# Designing a minibinder against a Hyphomicrobiales GxxExxY protein

A phenylalanine on a helix is the landmark of this site on the target, a GxxExxY protein from Hyphomicrobiales. Its ring lies among a leucine, several charged side chains and a loop rich in proline and methionine.

Target: MSEVQDIIRLLQSRRFSLTNEKKLQAEIEVELTAFGIEHEREYRLGAGSIIDFLVKDSIGAEIKLKGSKLNIFRQVERYTGFDEIKRLILVTNVPMGMPPLVNGKPVYVVNLAKAWL

Starting 65-residue binder: HRKLSMARVRRIWRRVGRRWLRRNIGAAAYAALSPGQVEAALDEFMAIFGPSEDDDYSDVEDDDD

Predicted starting complex, target first:
């Protein structure tokens, strides 16, 4: 619990570029490294699935700046199906909610566009 | 312009919701629900997480009912 909340607080404490997913991924990686948070980028989960971050070997983080709520939900559903993913953080600018559990895994939505208001 | 109808979008979301419900409570518990109980659970799912008119679904293929 506190591990995920620390990551969420870090993500919400910074103004990240929201125009490009690759740039946002790079900026998030810089912050994770600066705070000594163990992570891997573009982690291969199998079956062709690659998640943007695996943090502390158990917390998936995926950046989605475009796409429908439905397709984003489908992707969250796919990632939470892997045993490596114990919890998932969805980092997005799309105004959407998620059930608190997907495939029995806690899912947290961090909407970086909300800081704009 | 070729926007999916809201009825089709809602139908696709309800299929997603049924899958989520089954996986969340387990296959045995899901199978024990009446059709009315499933409908009530999906109505709640749709109200909280479902589509709105403002959503863009241009990247969604229409699933068969």
């Amino acid at each position: 619990m506190s591990e995920v909340q620390d990551i969420i607080r870090l993500l919400q404490s910074r103004r990240f570029s929201l125009t490009n997913e690759k740039k946002l991924q790079a900026e998030i990686e810089v912050e994770l490294t600066a705070f000594g948070i163990e992570h891997e980028r573009e982690y291969r989960l199998g079956a062709g699935s690659i998640i943007d971050f695996l943090v502390k070997d158990s917390i998936g983080a995926e950046i989605k700046l475009k796409g429908s709520k439905l397709n984003i939900f489908r992707q969250v559903e796919r990632y939470t199906g892997f045993d490596e993913i114990k919890r998932l953080i969805l980092v997005t600018n799309v105004p959407m909610g998620m059930p608190p559990l997907v495939n029995g895994k806690p899912v947290y939505v961090v909407n970086l566009a909300k800081a704009w208001l | 312009h070729r926007k999916l109808s809201m009825a089709r979008v809602r139908r696709i979301w309800r299929r997603v919701g049924r899958r989520w419900l089954r996986r969340n409570i387990g296959a045995a518990a899901y199978a024990a629900l009446s059709p009315g109980q499933v409908e009530a659970a999906l109505d709640e799912f749709m109200a909280i997480f479902g589509p709105s008119e403002d959503d863009d679904y241009s990247d969604v293929e229409d699933d068969d009912d």

All structures and outcomes here are computed by a structural model, so treat them as plausible but unmeasured.

That phenylalanine is target F73. The starting binder covers it with W13 and V16 from helix 1 and F45 from helix 3, while its acidic tail runs past target S68, K69, N71 and R74. Each candidate is built on the best design so far, which I call the reference.

## Candidate 1: W13M+E61N

Should W13M+E61N be made, predicted recognition of the target improves greatly. Binder M13 keeps the tryptophan's contacts with target K69 and L70 but loses F73. In the tail, N61 grazes target R74, where E61 had no steady partner. Binder R23 and N24 also reach target N103 and G104. Neither substitution can be credited alone, and both enter the reference.

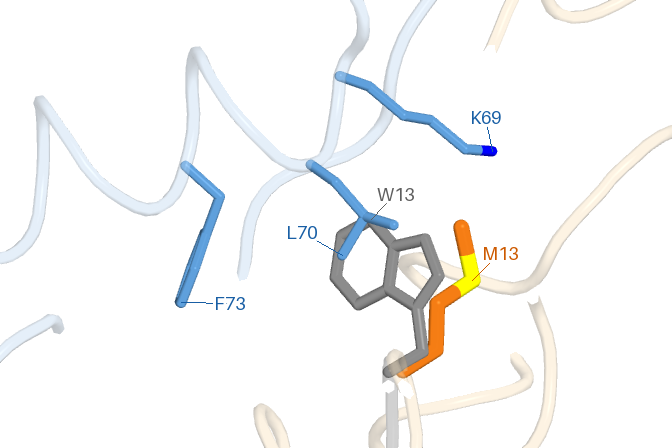
W13M beside target K69, L70 and F73, with the old side chain gray, the new one orange and target residues blue. The close-ups each come from a single predicted structure, whose polar contacts are dashed; a bond that most other predictions lack is treated as absent in the text.

## Candidate 2: M46I+G50Q

Once M46I+G50Q is made, the binder is expected to grip more tightly than the reference. Q50 keeps glycine's backbone hydrogen bond to target K69 and adds packing against target M96. Binder I48 gains a backbone bond to target G97, although the new R23 and N24 contacts go. Position 46 makes no lasting contact either way, so Q50 seems the likelier contributor. Both carry forward.

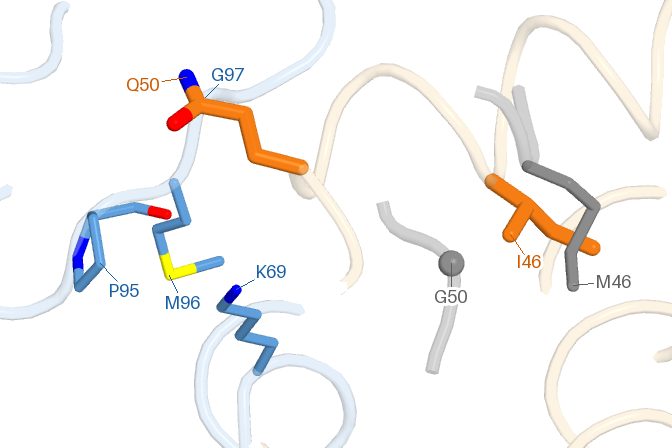
G50Q and M46I with target K69, P95, M96 and G97, the old binder overlaid on the new pose.

## Candidate 3: Y57Q+D65P

For Y57Q+D65P, predicted affinity is far lower than the reference's. Binder Y57 had rested on target S68 and L70, and D65 had a salt bridge to target R74. The model cannot place the variant reliably, perhaps because the tail loses a ring and a charge together.

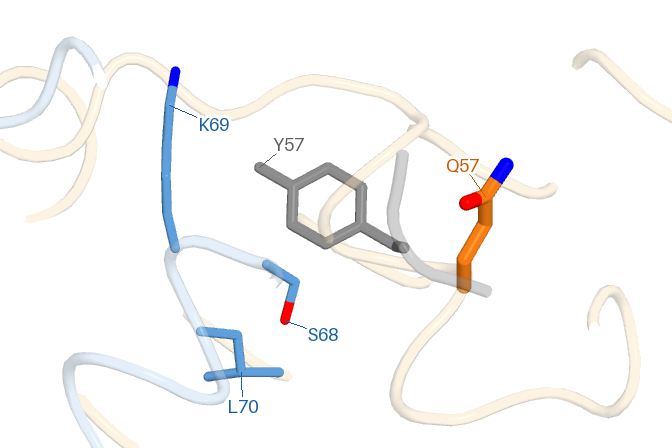
Y57Q near target S68, K69 and L70.

## Candidate 4: Q50R+D64P

Swapped into the reference, Q50R+D64P severely impairs modelled binding. R50 retains the backbone bond to target K69 but leaves M96, and the tail's D64 and D65 salt bridges to target R74 vanish. Adding positive charge while removing an acid probably suits this basic patch poorly.

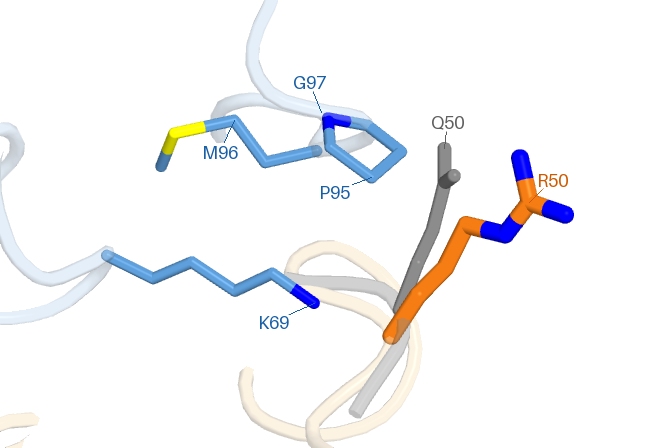
Q50R near target K69, P95, M96 and G97.

## Candidate 5: I48M+D59E

If I had to sum up the prediction for I48M+D59E, it'd be much worse. In the reference, I48 lies along target G97, M98 and P99, while D59 hydrogen-bonds to target S68 and N71. No dependable pose emerges. Both changes look conservative, but longer side chains may not fit such close contacts.

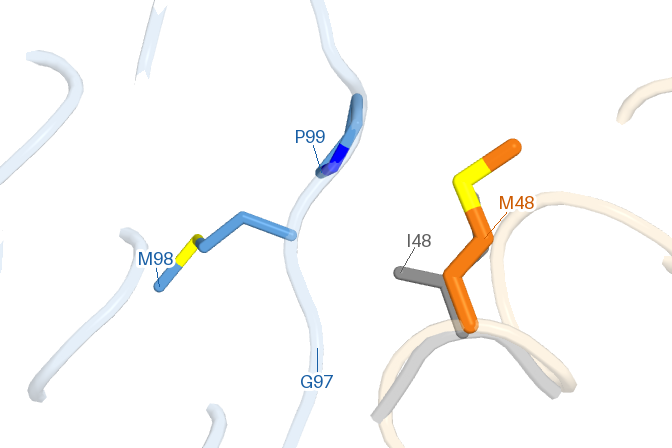
I48M against target G97, M98 and P99.

## Candidate 6: P51L+Y57F

With P51L+Y57F, recognition is predicted to continue essentially unaltered. F57 sits on target S68 and L70 as tyrosine did, suggesting that the hydroxyl is dispensable here. Position 51 only brushes target K69 before and after. The reference stays.

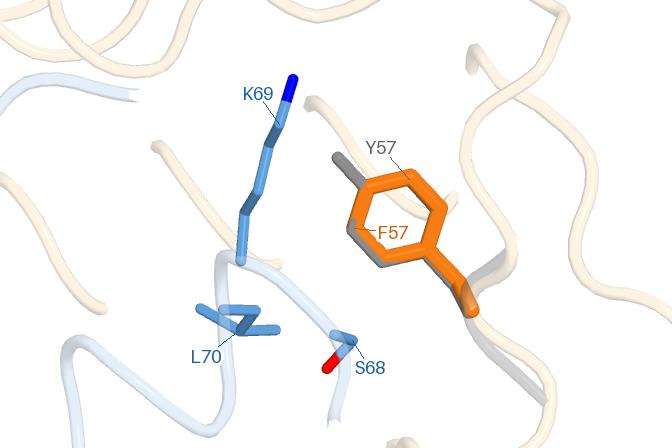
Y57F beside target S68, K69 and L70.

## Candidate 7: R19A+Y57D

Once R19A+Y57D is made, the computed grip is far looser. Alanine cannot form R19's salt bridge to target E77, and aspartate puts a charge where Y57's ring met the greasy target L70. The pose is uncertain, so either loss could be responsible.

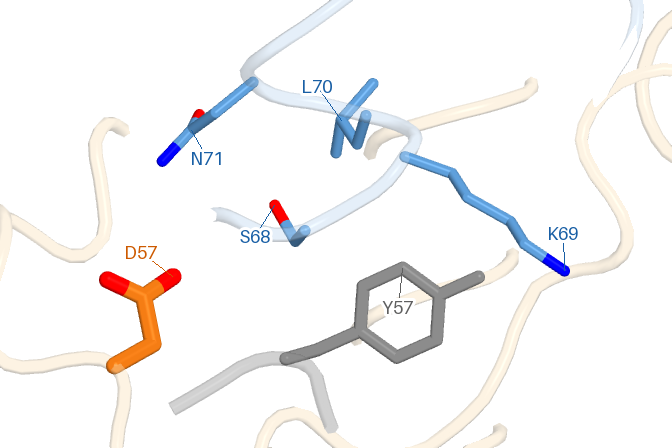
Y57D near target S68, K69, L70 and N71, the variant overlaid on the earlier pose.

## Candidate 8: Q50S+P51A

Q50S+P51A has lower predicted affinity than the reference. S50 merely skims target K69, losing the backbone bond and the packing on M96, and A51 has no stable contact. Binder I48 and F49 lose their backbone bonds to the target too, which suggests that the whole end of helix 3 loosens.

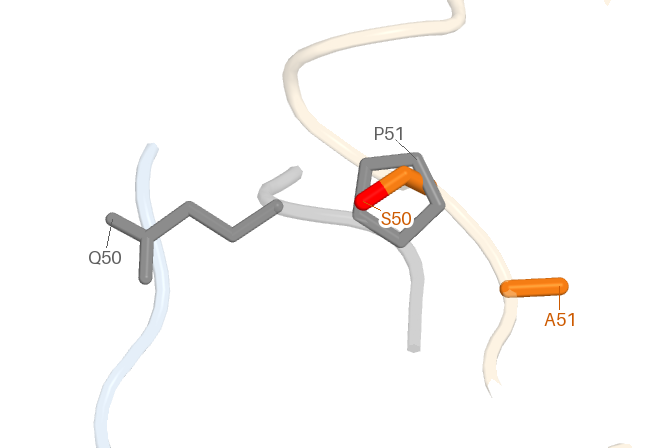
Q50S and P51A, the old binder overlaid on the new pose, with no target residue near enough to draw.

## Candidate 9: R19H+D55N

Putting R19H+D55N into the reference sharply weakens predicted binding. Histidine is shorter than arginine and mostly neutral, so it is probably a poor partner for target E77. D55N removes a negative charge beside target K69. The model finds no convincing pose in which to check either idea.

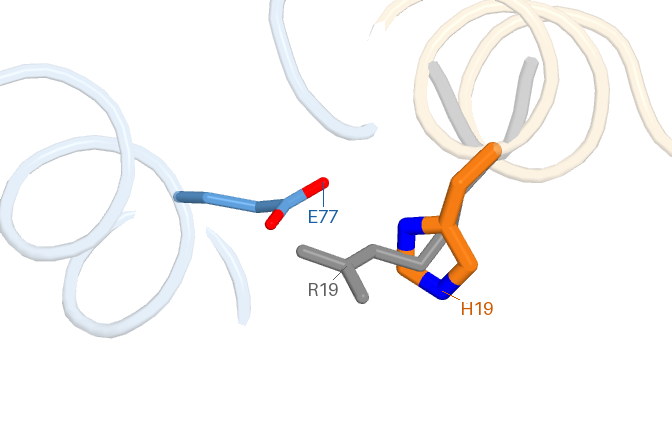
R19H near target E77.

## Candidate 10: Q50P+N61D

My short reading of the prediction for Q50P+N61D is much worse. Proline has no backbone NH and restricts the chain, which may explain why binder positions 48 to 50 lose their backbone bonds to target G97 and K69. D61 only grazes target R74, where N61 had a backbone bond, so the added acid earns no salt bridge.

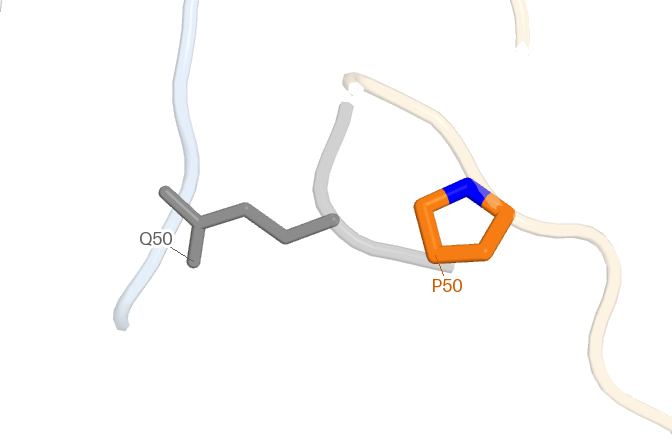
Q50P, the old binder overlaid on the new pose, with no target residue within drawing range.

## Candidate 11: M13L+D56P

Should M13L+D56P be made, modelled recognition deteriorates badly. L13 loses methionine's contact with target L70. P56 sits more fully on target S68 than aspartate did, yet binder D59 loses its bond to that serine's backbone. A new contact may cost its neighbours more than it adds.

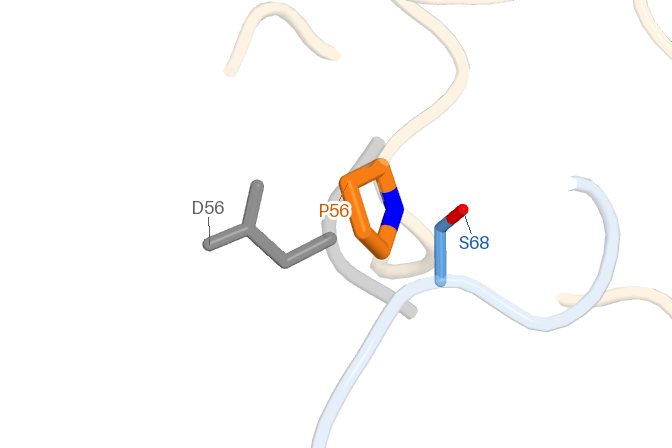
D56P beside target S68.

## Candidate 12: M13Q+R19Q

With M13Q+R19Q in place, the binder is expected to hold more loosely. Polar Q13 hardly reaches target L70, and neutral Q19 gives up the salt bridge to target E77. Binder Y57 also slips off L70, so both packing and charge pairing plausibly suffer.

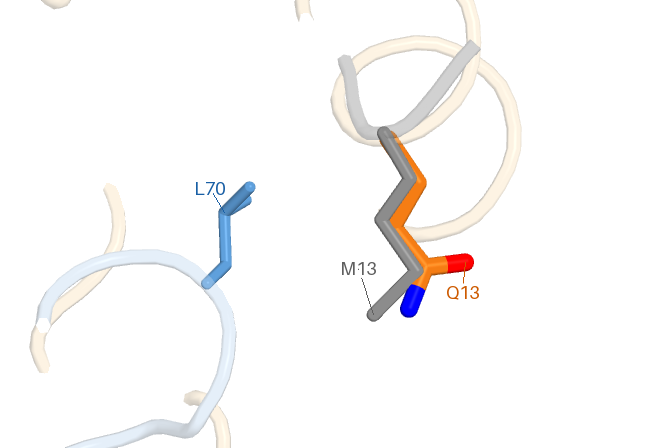
M13Q near target L70.

## Candidate 13: F49W+Y57H

For F49W+Y57H, computed affinity is far below the reference's. F49 had fitted among target K69, F73 and M96, where tryptophan may be too bulky. Histidine also offers target L70 a smaller, more polar ring than Y57. Without a trustworthy pose, both explanations are guesses.

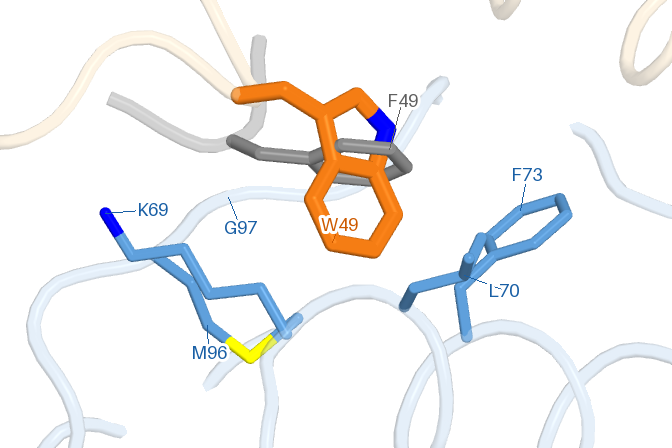
F49W among target K69, L70, F73, M96 and G97.

## Candidate 14: F49P+D64E

Introduced into the reference, F49P+D64E greatly impairs predicted binding. Proline removes the ring that met target F73 and M96 and may distort helix 3. E64 keeps the charge that paired with target R74, so I suspect the proline more, although the model settles on no clear pose.

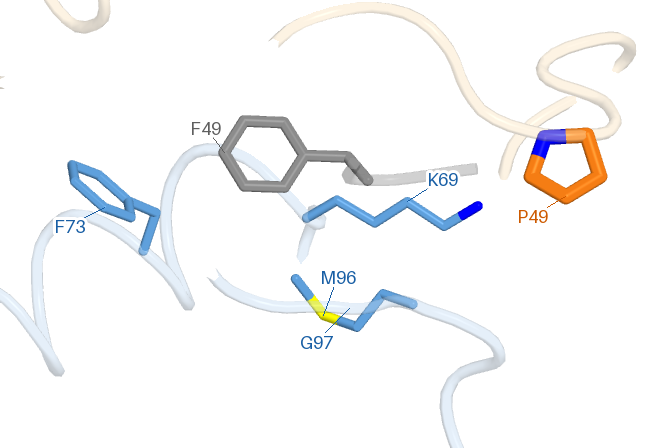
F49P near target K69, F73, M96 and G97, the variant overlaid on the earlier pose.

## Candidate 15: A40M+Y57F

Summed up, the forecast for A40M+Y57F is much worse. F57 keeps target S68 but loses L70, while position 40 has no steady target contact either way. Y57F was tolerated in candidate 6, which hints at an indirect effect of M40, but the contacts don't explain so large a drop.

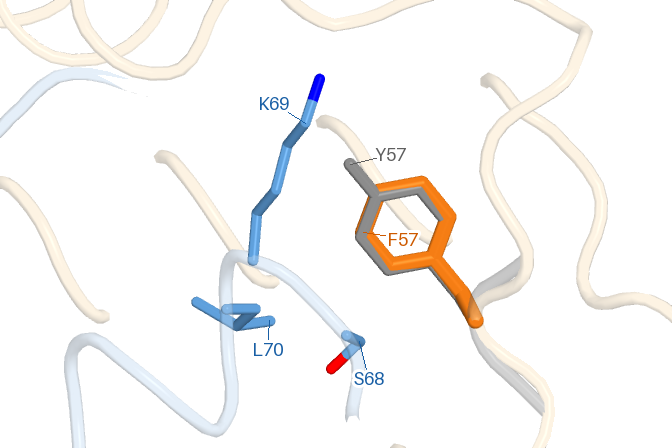
Y57F with target S68, K69 and L70.

## Candidate 16: M13W+F49I

Should M13W+F49I be made, predicted recognition improves. The restored W13 spans target K69, L70 and F73, where methionine reached only L70. I49 loses phenylalanine's contacts with target K69 but keeps F73 and M96. Since removing W13 was part of an earlier gain, its value probably depends on context, and a smaller residue at 49 may give it room. This pair joins the reference.

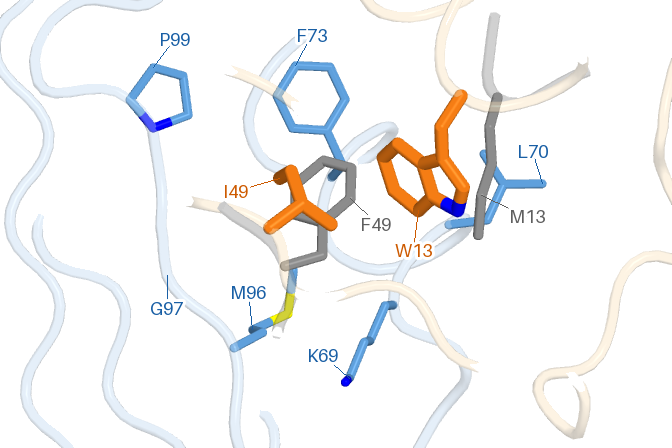
F49I and M13W with target K69, L70, F73, M96, G97 and P99.

## Candidate 17: I49F+D56L

Once I49F+D56L is made, the modelled grip is far looser. F49 regains its backbone bond to target K69 and adds M98 and P99, but binder W13 leaves target F73 and binder I48 loses its bond to G97. That fits competition between two large rings. However, L56 also removes a tail charge and a faint contact with target S68, so the cause isn't isolated.

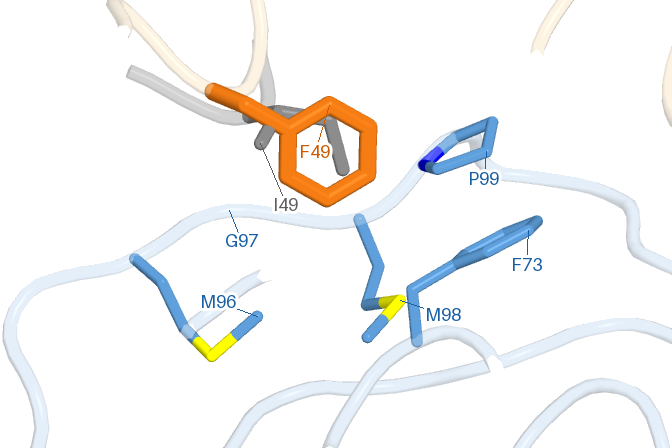
I49F among target F73, M96, G97, M98 and P99.

## Candidate 18: R23N+D55Q

R23N+D55Q gives far lower predicted affinity than the reference. The shorter N23 loses arginine's hydrogen bond to target N103. Q55 contacts target S68 and bonds to the K69 backbone, but no longer complements that lysine's charge. Those losses apparently outweigh the new contacts.

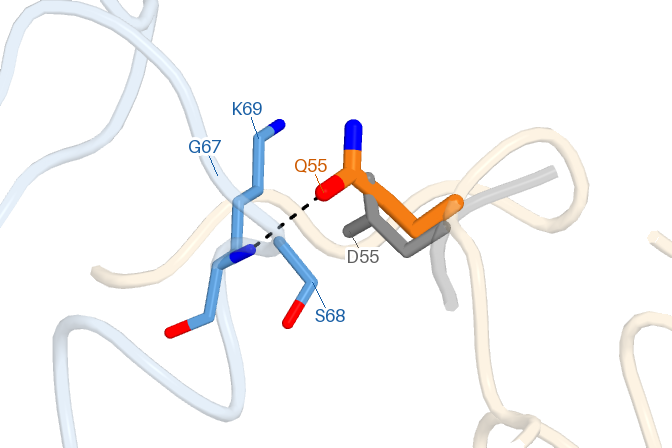
D55Q near target G67, S68 and K69.

## What this target wants

The best design is candidate 16, which differs from the start by M46I+F49I+G50Q+E61N. It is predicted to bind far better than the start, with a confidently modelled interface.

Final binder: HRKLSMARVRRIWRRVGRRWLRRNIGAAAYAALSPGQVEAALDEFIAIIQPSEDDDYSDVNDDDD

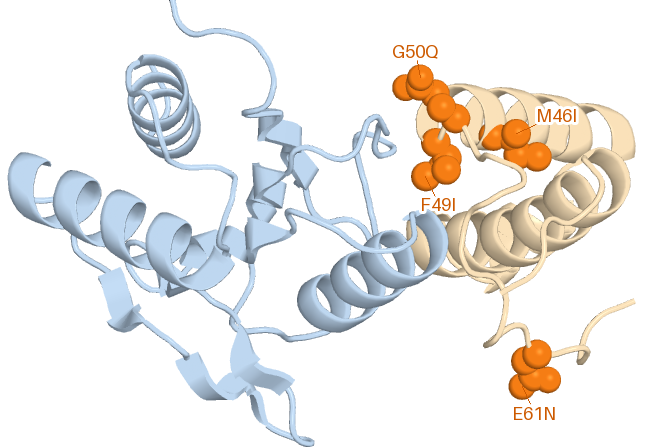
The final complex, target pale blue and binder pale orange, with side chains that differ from the start as orange spheres.

The predictions favor a hydrophobic cover over target F73, built from binder W13, V16, W20, F45 and I49. With tryptophan at 13, isoleucine appears to suit 49 better than phenylalanine. Binder I48 and Q50 secure the edge through backbone bonds to target G97 and K69, while W20, R23 and N24 hold the target loop from P99 to G104.

They also favor a long positive side chain at binder 19, facing target E77, and an acidic tail, with D55 against target K69 and the D59 backbone bonded to R74. Tyrosine looks safest at 57, although it has no steady contact in the final pose.

The changes to avoid are new prolines at 49, 50 or in the tail, shorter residues at 19 or 23, smaller polar residues at 57, and loss of the charge at 55. Each was tested alongside another substitution, so these are inferences from pairs.